# Changing a nanobody against an anti-sigma factor antagonist

The starting design is a nanobody with no well-defined position on its target, an anti-sigma factor antagonist from Paenibacillaceae. All structures and binding changes described here are computational predictions, not laboratory observations.

Target: MNQEKKFNIYKEVMAEEIVIYLSGELDLSVAPEMRSDLEPFINQTKRALTLNLKDLKYIDSTGIGILVSILKTRDALKAPFGVEEIPPKIKRLFDITGISQYICPLEGSSERKEEII

Starting nanobody: QVQLQESGGGLVQPGGSLRLSCAASGFTISEAALSWVRQAPGEGREWVSFIWIEFDLTYYADSVKGRFTIARDNVKNTLYLLMDSLKSDDTAVYYCAKVSLSGRDDDLTYWGQGTQVTVSS

Predicted complex (target, then binder):
């Protein structure tokens, strides 16, 4: 029954940007792998860092905690960071926790009223 | 099993203060992610504040920053929203919510029934 890899990290390193694709299920079981694999990219300041969540099917509290940790680290380093292609279910989770205001700061952070759930 | 019960709402004059309470059962609030959310008449729900102690995360919507404070009492397993300098546009039903951080299934965000806050001169 445990035939397939539940979580994959794919990295595209370009001259001025790093895009990291997260796919599958991000939970406690893969947290050490994710922290270890991403650490050098999170701590660098020469390239923008983007997380692409298009194929992320599941995230739990541990996964959310990792994303918040990355946000805090990039903010402390004053290094460009973004998140793109957030699946609708995960976006709703970001909205109800307020995380959206830190990930999508370009629009309506002060006046946006949306139906949550 | 998870239950949330809000209380402490009422009618208050502009500039006044209220303390909302959210009594929780079925889980320990110190290990949970919790939000305050409000819904004004004829509008969608608006996020107000969030607390998640494990990651040292407490923050507020810009519309309430500096006026509202989220707090907790672990002994009473109760979340609070301390509201100061209330304005008429703070009038809403206020809900506390335990945020399900699982996208795997129908693990829903758990809501209380809400408590009415009315700010009127």
């Amino acid at each position: 029954m445990n035939q397939e890899k539940k979580f994959n990290i794919y990295k595209e390193v370009m001259a001025e940007e790093i895009v990291i694709y997260l796919s599958g299920e991000l939970d406690l079981s893969v947290a050490p792998e994710m922290r270890s694999d991403l650490e050098p990219f999170i701590n660098q300041t020469k390239r923008a860092l983007t997380l692409n969540l298009k194929d992320l099917k599941y995230i739990d509290s541990t996964g959310i905690g990792i994303l918040v940790s990355i946000l805090k680290t990039r903010d402390a380093l004053k290094a460009p960071f973004g998140v793109e292609e957030i699946p609708p279910k995960i976006k709703r989770l970001f909205d109800i926790t307020g995380i959206s205001q830190y990930i999508c700061p370009l629009e309506g952070s002060s006046e946006r009223k949306e139906e949550i759930i | 099993q998870v239950q949330l019960q809000e209380s402490g709402g009422g009618l208050v004059q502009p500039g006044g203060s209220l303390r909302l309470s959210c009594a929780a059962s079925g889980f320990t609030i110190s290990e949970a992610a919790l939000s305050w959310v409000r819904q004004a008449p004829g509008e969608g729900r608006e996020w107000v504040s969030f607390i998640w102690i494990e990651f040292d995360l407490t923050y507020y919507a810009d519309s309430v920053k500096g006026r509202f404070t989220i707090a907790r009492d672990n002994v009473k397993n109760t979340l609070y929203l301390l509201m100061d300098s209330l304005k008429s546009d703070d009038t809403a039903v206020y809900y506390c919510a335990k945020v399900s951080l699982s996208g795997r299934d129908d693990d829903l965000t758990y809501w209380g029934q809400g408590t009415q806050v009315t700010v009127s001169s």

Residues are numbered sequentially along each chain, not by an antibody scheme. Each design makes one change to the incumbent, the best sequence so far.

## 1. L101->Y

With L101->Y in the binder's third binding loop, CDR3, predicted affinity falls. Tyrosine is larger and more polar than leucine, but neither version is placed reliably enough to identify a responsible contact.

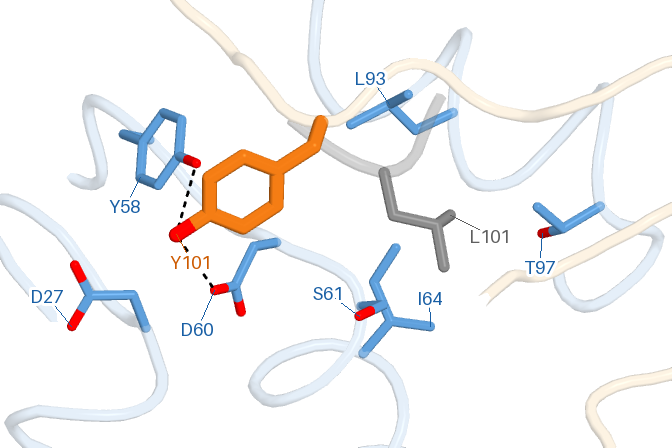
L101->Y, with the old side chain gray, the new one orange and target residues, including D60, S61 and I64, blue. The close-ups each come from a single predicted structure, whose polar contacts are dashed; the text counts only contacts that most of the models share.

## 2. S35->Y

The change S35->Y in CDR1 is predicted to impair binding. An aromatic ring may be too bulky for the serine's position, though the placement remains too uncertain to tell.

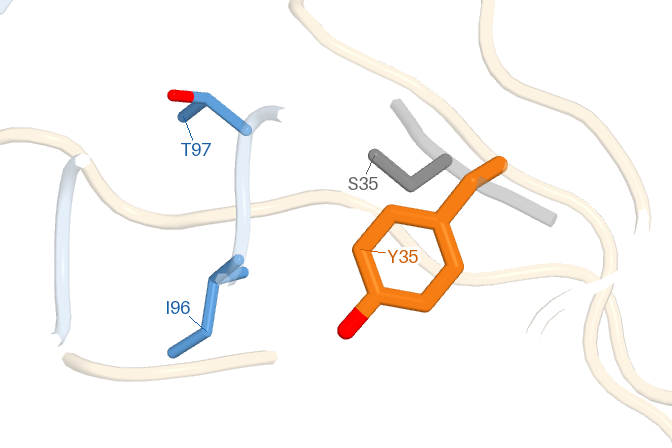
S35->Y beside target I96 and T97.

## 3. V99->W

Computed binding goes down with V99->W in CDR3. Tryptophan needs much more room than valine, but there is no dependable interface in which to locate a clash.

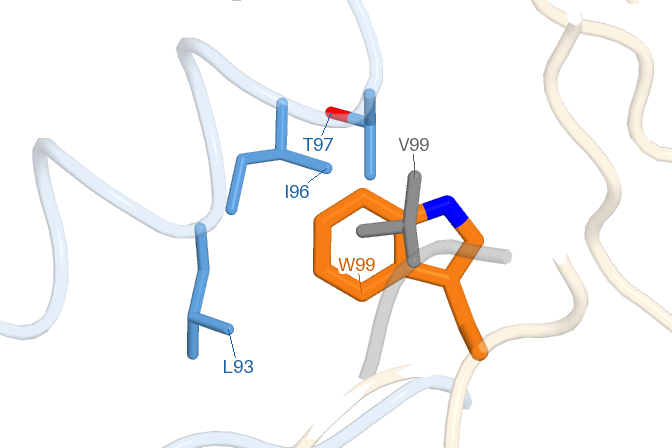
V99->W with target L93, I96 and T97.

## 4. F50->N

In CDR2, F50->N is predicted to destabilize the complex. Trading a ring for a small amide removes hydrophobic surface, a possible cause that the unsettled structures cannot confirm.

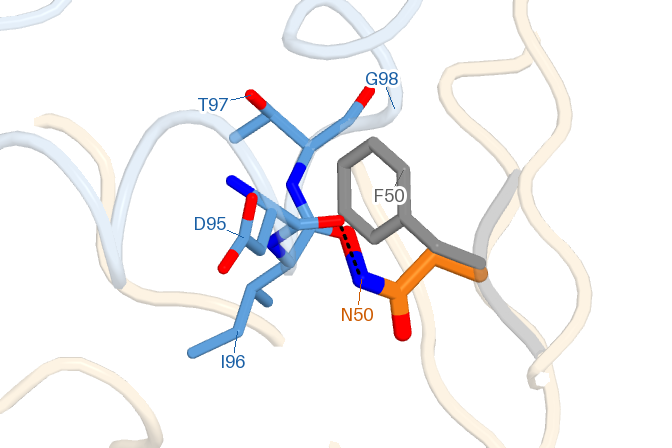
F50->N near target D95 to G98, with the old binder overlaid on the new pose.

## 5. L101->T

L101->T leaves predicted affinity about the same. The smaller, more polar CDR3 side chain gives the binder no clearer position.

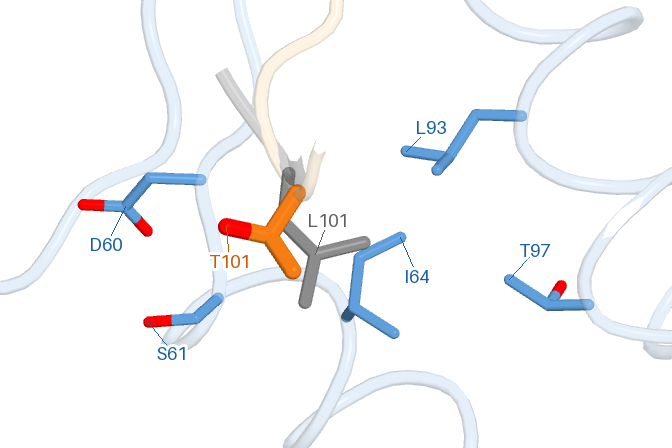
L101->T with target D60, S61 and I64.

## 6. L57->D

After L57->D in CDR2, computed binding is essentially unchanged. Replacing a hydrophobic side chain with a charged one leaves the docking unresolved, and the starting design remains the incumbent.

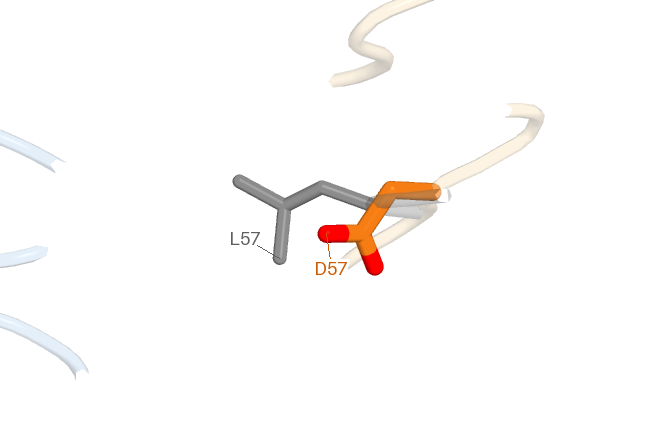
L57->D, with the old binder overlaid on the new pose and no target residue close enough to draw.

## 7. G103->T

With G103->T in CDR3, predicted affinity rises sharply, and the binder takes up a definite position. Binder T103 forms a backbone-to-backbone hydrogen bond with target I59 and a second bond to that residue's backbone. It also makes a backbone hydrogen bond to target K89 and packs against K89 and I90.

Threonine offers a hydroxyl and a methyl group where glycine has no side chain, and its branching probably stiffens the loop. This design becomes the incumbent.

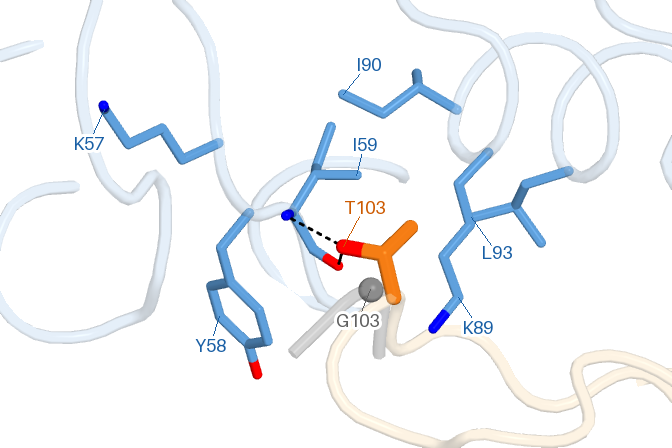
G103->T with target I59, K89 and I90.

## 8. S102->K

S102->K makes little difference to computed binding. Binder S102 hydrogen-bonds to target Y58 and rests against D60, whereas lysine only grazes Y58, I59 and D60. The serine's contacts therefore seem dispensable, but lysine offers no advantage and is not kept.

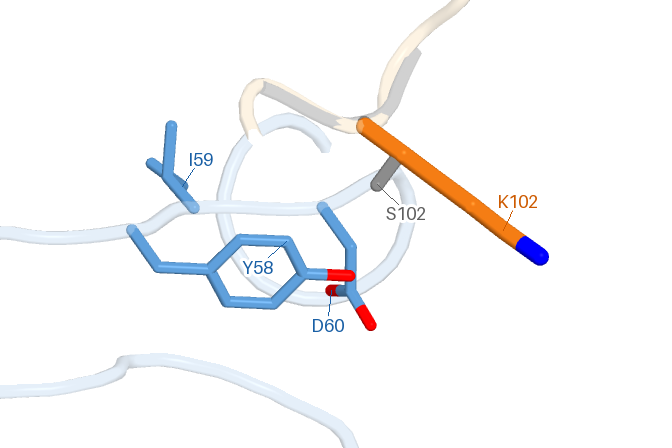
S102->K beside target Y58, I59 and D60.

## 9. L101->T

Made alongside T103, L101->T is predicted to destabilize the complex severely. Binder L101 packs against target S61 and shares a backbone hydrogen bond with it; with threonine, the binder loses its defined position.

Leucine may help hold the backbone in register. The same change was neutral in design 5, probably because there was no settled interface to lose.

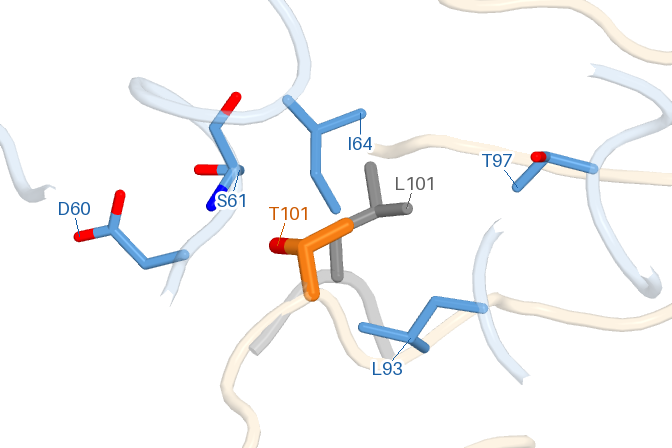
L101->T near target S61, I64 and L93.

## 10. F50->R

Predicted affinity falls steeply with F50->R. Binder F50 lies against target T97, while the arginine version has no reliable placement. Both a small amide and a long cation have fared worse here, suggesting a need for hydrophobic surface, and F50 stays.

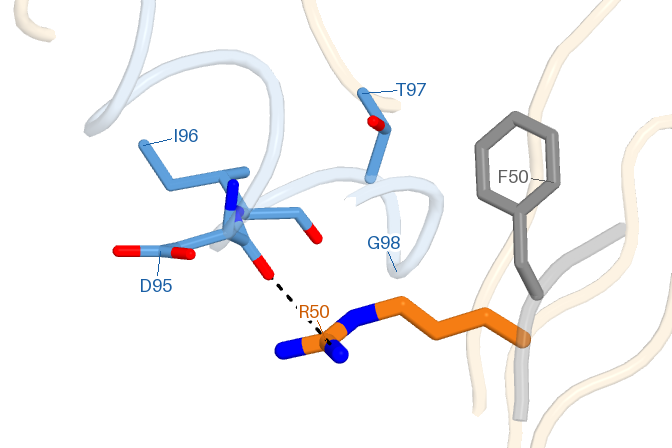
F50->R with target D95, I96, T97 and G98.

## 11. L108->F

The CDR3 change L108->F is predicted to improve binding. Leucine contacts target K89, whereas phenylalanine lies against R92 and L93 further along the helix. Binder T103 gains packing with target L93, and binder D106 gains a salt bridge to K89 and a backbone hydrogen bond to R92. In exchange, binder R104 loses its salt bridge to target E25, and binder D105 its backbone bond to K89.

The broader ring plausibly seats the loop better on the helix. F108 joins T103 in the incumbent.

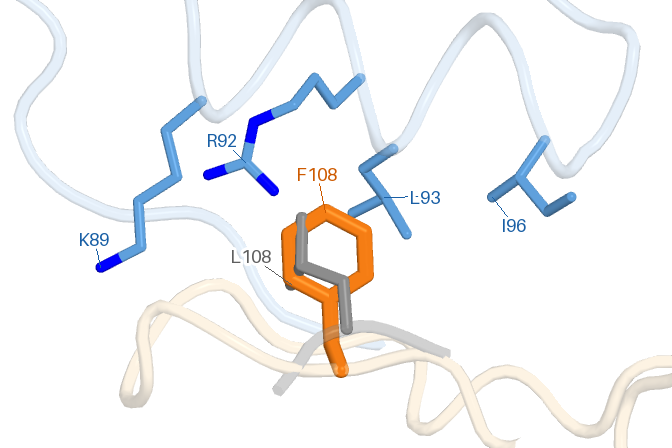
L108->F with target K89, R92, L93 and I96.

## 12. T109->N

Computed binding goes down sharply with T109->N in CDR3. Threonine packs against target I96, but asparagine finds no lasting contact, and the binder shifts. Binder S35, Y59 and Y60 lose hydrogen bonds to target I96, T97 and Q101, respectively.

New contacts, including a restored salt bridge from binder R104 to target E25, do not compensate. Threonine's methyl group probably suits I96 better than an amide does, and T109 is retained.

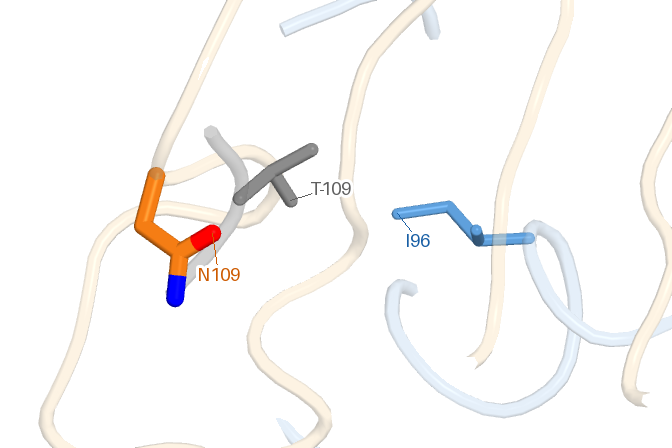
T109->N beside target I96.

## 13. S35->R

S35->R is predicted to impair binding greatly. The serine hydrogen-bonds to the backbone of target I96, a residue that arginine merely brushes. The binder moves, taking its W47 off target T97 and G98 and its Y59 off T97.

Although binder D62 gains a salt bridge to target R112, arginine appears too long for position 35, and the incumbent stands.

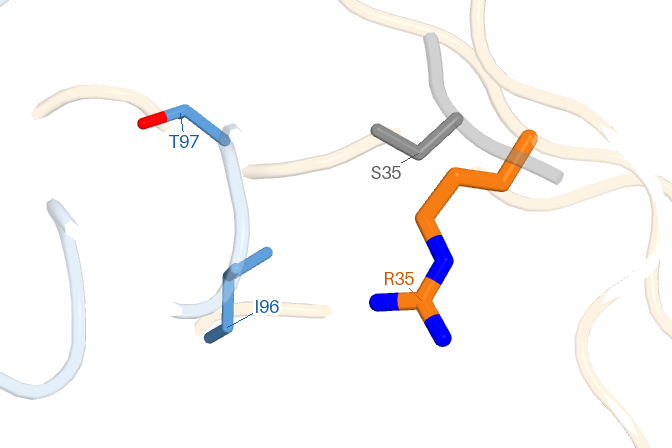
S35->R with target I96 and T97.

## 14. R104->Y

With R104->Y in CDR3, predicted affinity falls by a wide margin. Tyrosine preserves the packing against target Y58 and adds a hydrogen bond to E25, so the local contacts do not explain the result.

The cost may lie elsewhere: despite some new CDR3 contacts, binder S35, Y59 and D62 lose hydrogen bonds to target I96, T97 and Q101. R104 stays.

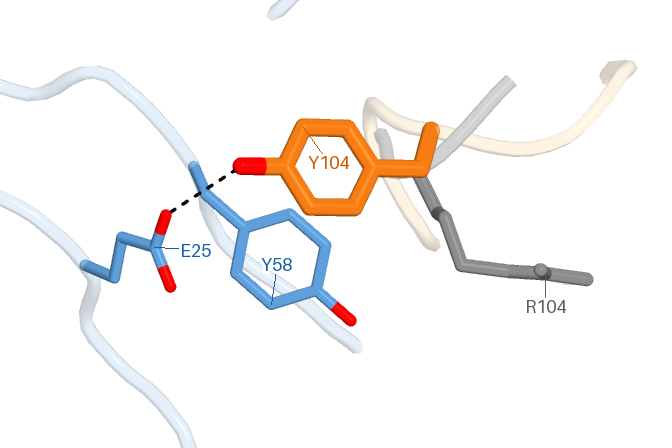
R104->Y with target E25 and Y58.

## 15. F55->Q

In CDR2, F55->Q is predicted to stabilize the complex. Phenylalanine has no consistent target partner, and glutamine only just reaches target K72. Elsewhere, binder W47 gains packing against target I96 and a hydrogen bond to its backbone, while binder Y59 leaves T97 and G98 for I99.

A polar side chain may suit this peripheral position, with the benefit arising indirectly as other contacts adjust. Q55 is carried forward.

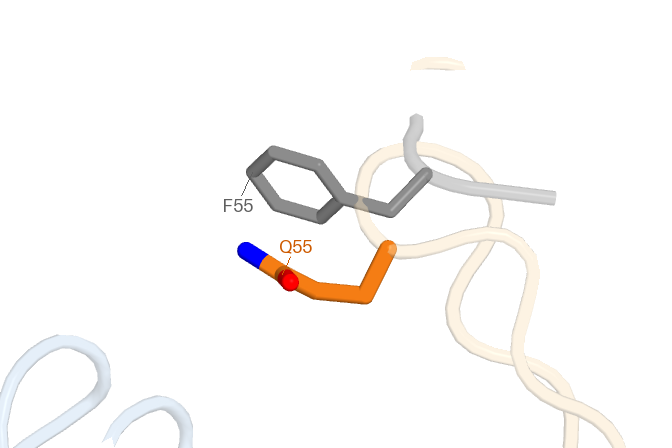
F55->Q, with no target residue near enough to show.

## 16. S35->Q

S35->Q sends computed binding far down. Glutamine loses the serine's hydrogen bond to the backbone of target I96, and binder W47 loses its own hold on I96. Tyrosine, arginine and glutamine differ in chemistry but are all larger than serine, so size is the likely common problem. Serine remains.

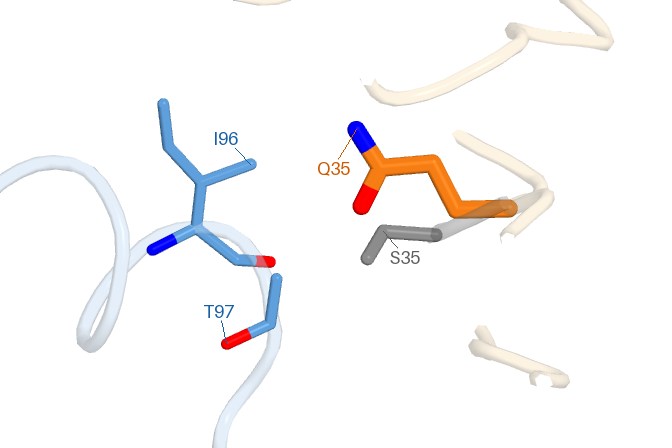
S35->Q near target I96 and T97.

## 17. D106->N

Predicted affinity holds about level with D106->N in CDR3. The salt bridge to target K89 gives way to a hydrogen bond and packing, while the backbone bond to target R92 persists. A neutral side chain of similar shape seems sufficient, but it does not displace the incumbent.

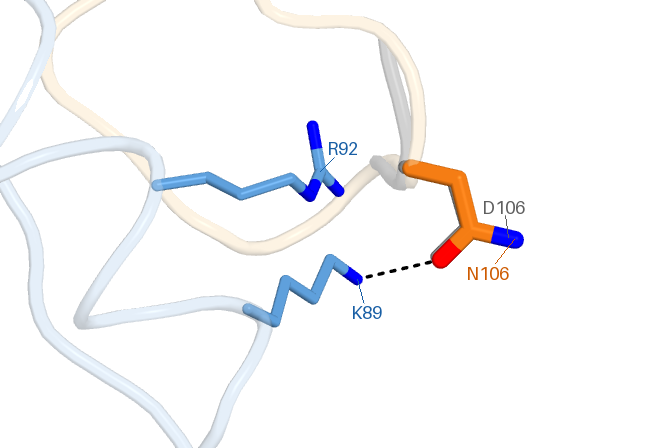
D106->N with target K89 and R92.

## The resulting design and the target's preferences

The best design overall is F55->Q/G103->T/L108->F, whose predicted affinity is far above that of the start.

Final nanobody: QVQLQESGGGLVQPGGSLRLSCAASGFTISEAALSWVRQAPGEGREWVSFIWIEQDLTYYADSVKGRFTIARDNVKNTLYLLMDSLKSDDTAVYYCAKVSLSTRDDDFTYWGQGTQVTVSS

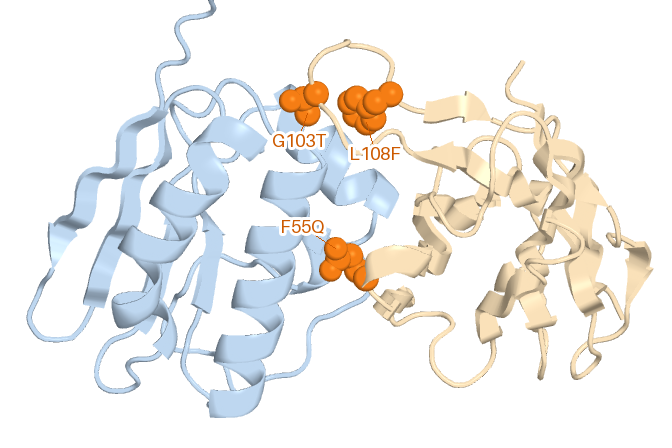
The whole final complex, with the target pale blue, the binder pale orange and the side chains that differ from the start as orange spheres.

The predictions favor a CDR3 that bridges the target's Y58 to S61 segment and its K89 to I96 helix. Threonine at binder position 103 links the two, leucine at 101 holds against target S61, and phenylalanine at 108 covers target R92 and L93. Binder position 106 accepts aspartate or asparagine, and 102 tolerates lysine.

A second patch surrounds target I96 and T97. Here the predictions favor a small hydrogen-bonding serine at binder position 35 and a hydrophobic ring at 50, with binder W47, V99 and W111 adding packing. Binder W52, L57 and Y59 extend the interface over target I64, V68 and Y102, while peripheral position 55 does better with glutamine than phenylalanine.

The computed results argue against enlarging binder S35 or V99, putting polar residues in place of F50, or exchanging L101 for tyrosine or threonine. They also disfavor R104->Y and T109->N, both of which gain contacts in one place while giving up hydrogen bonds along target I96 to Q101.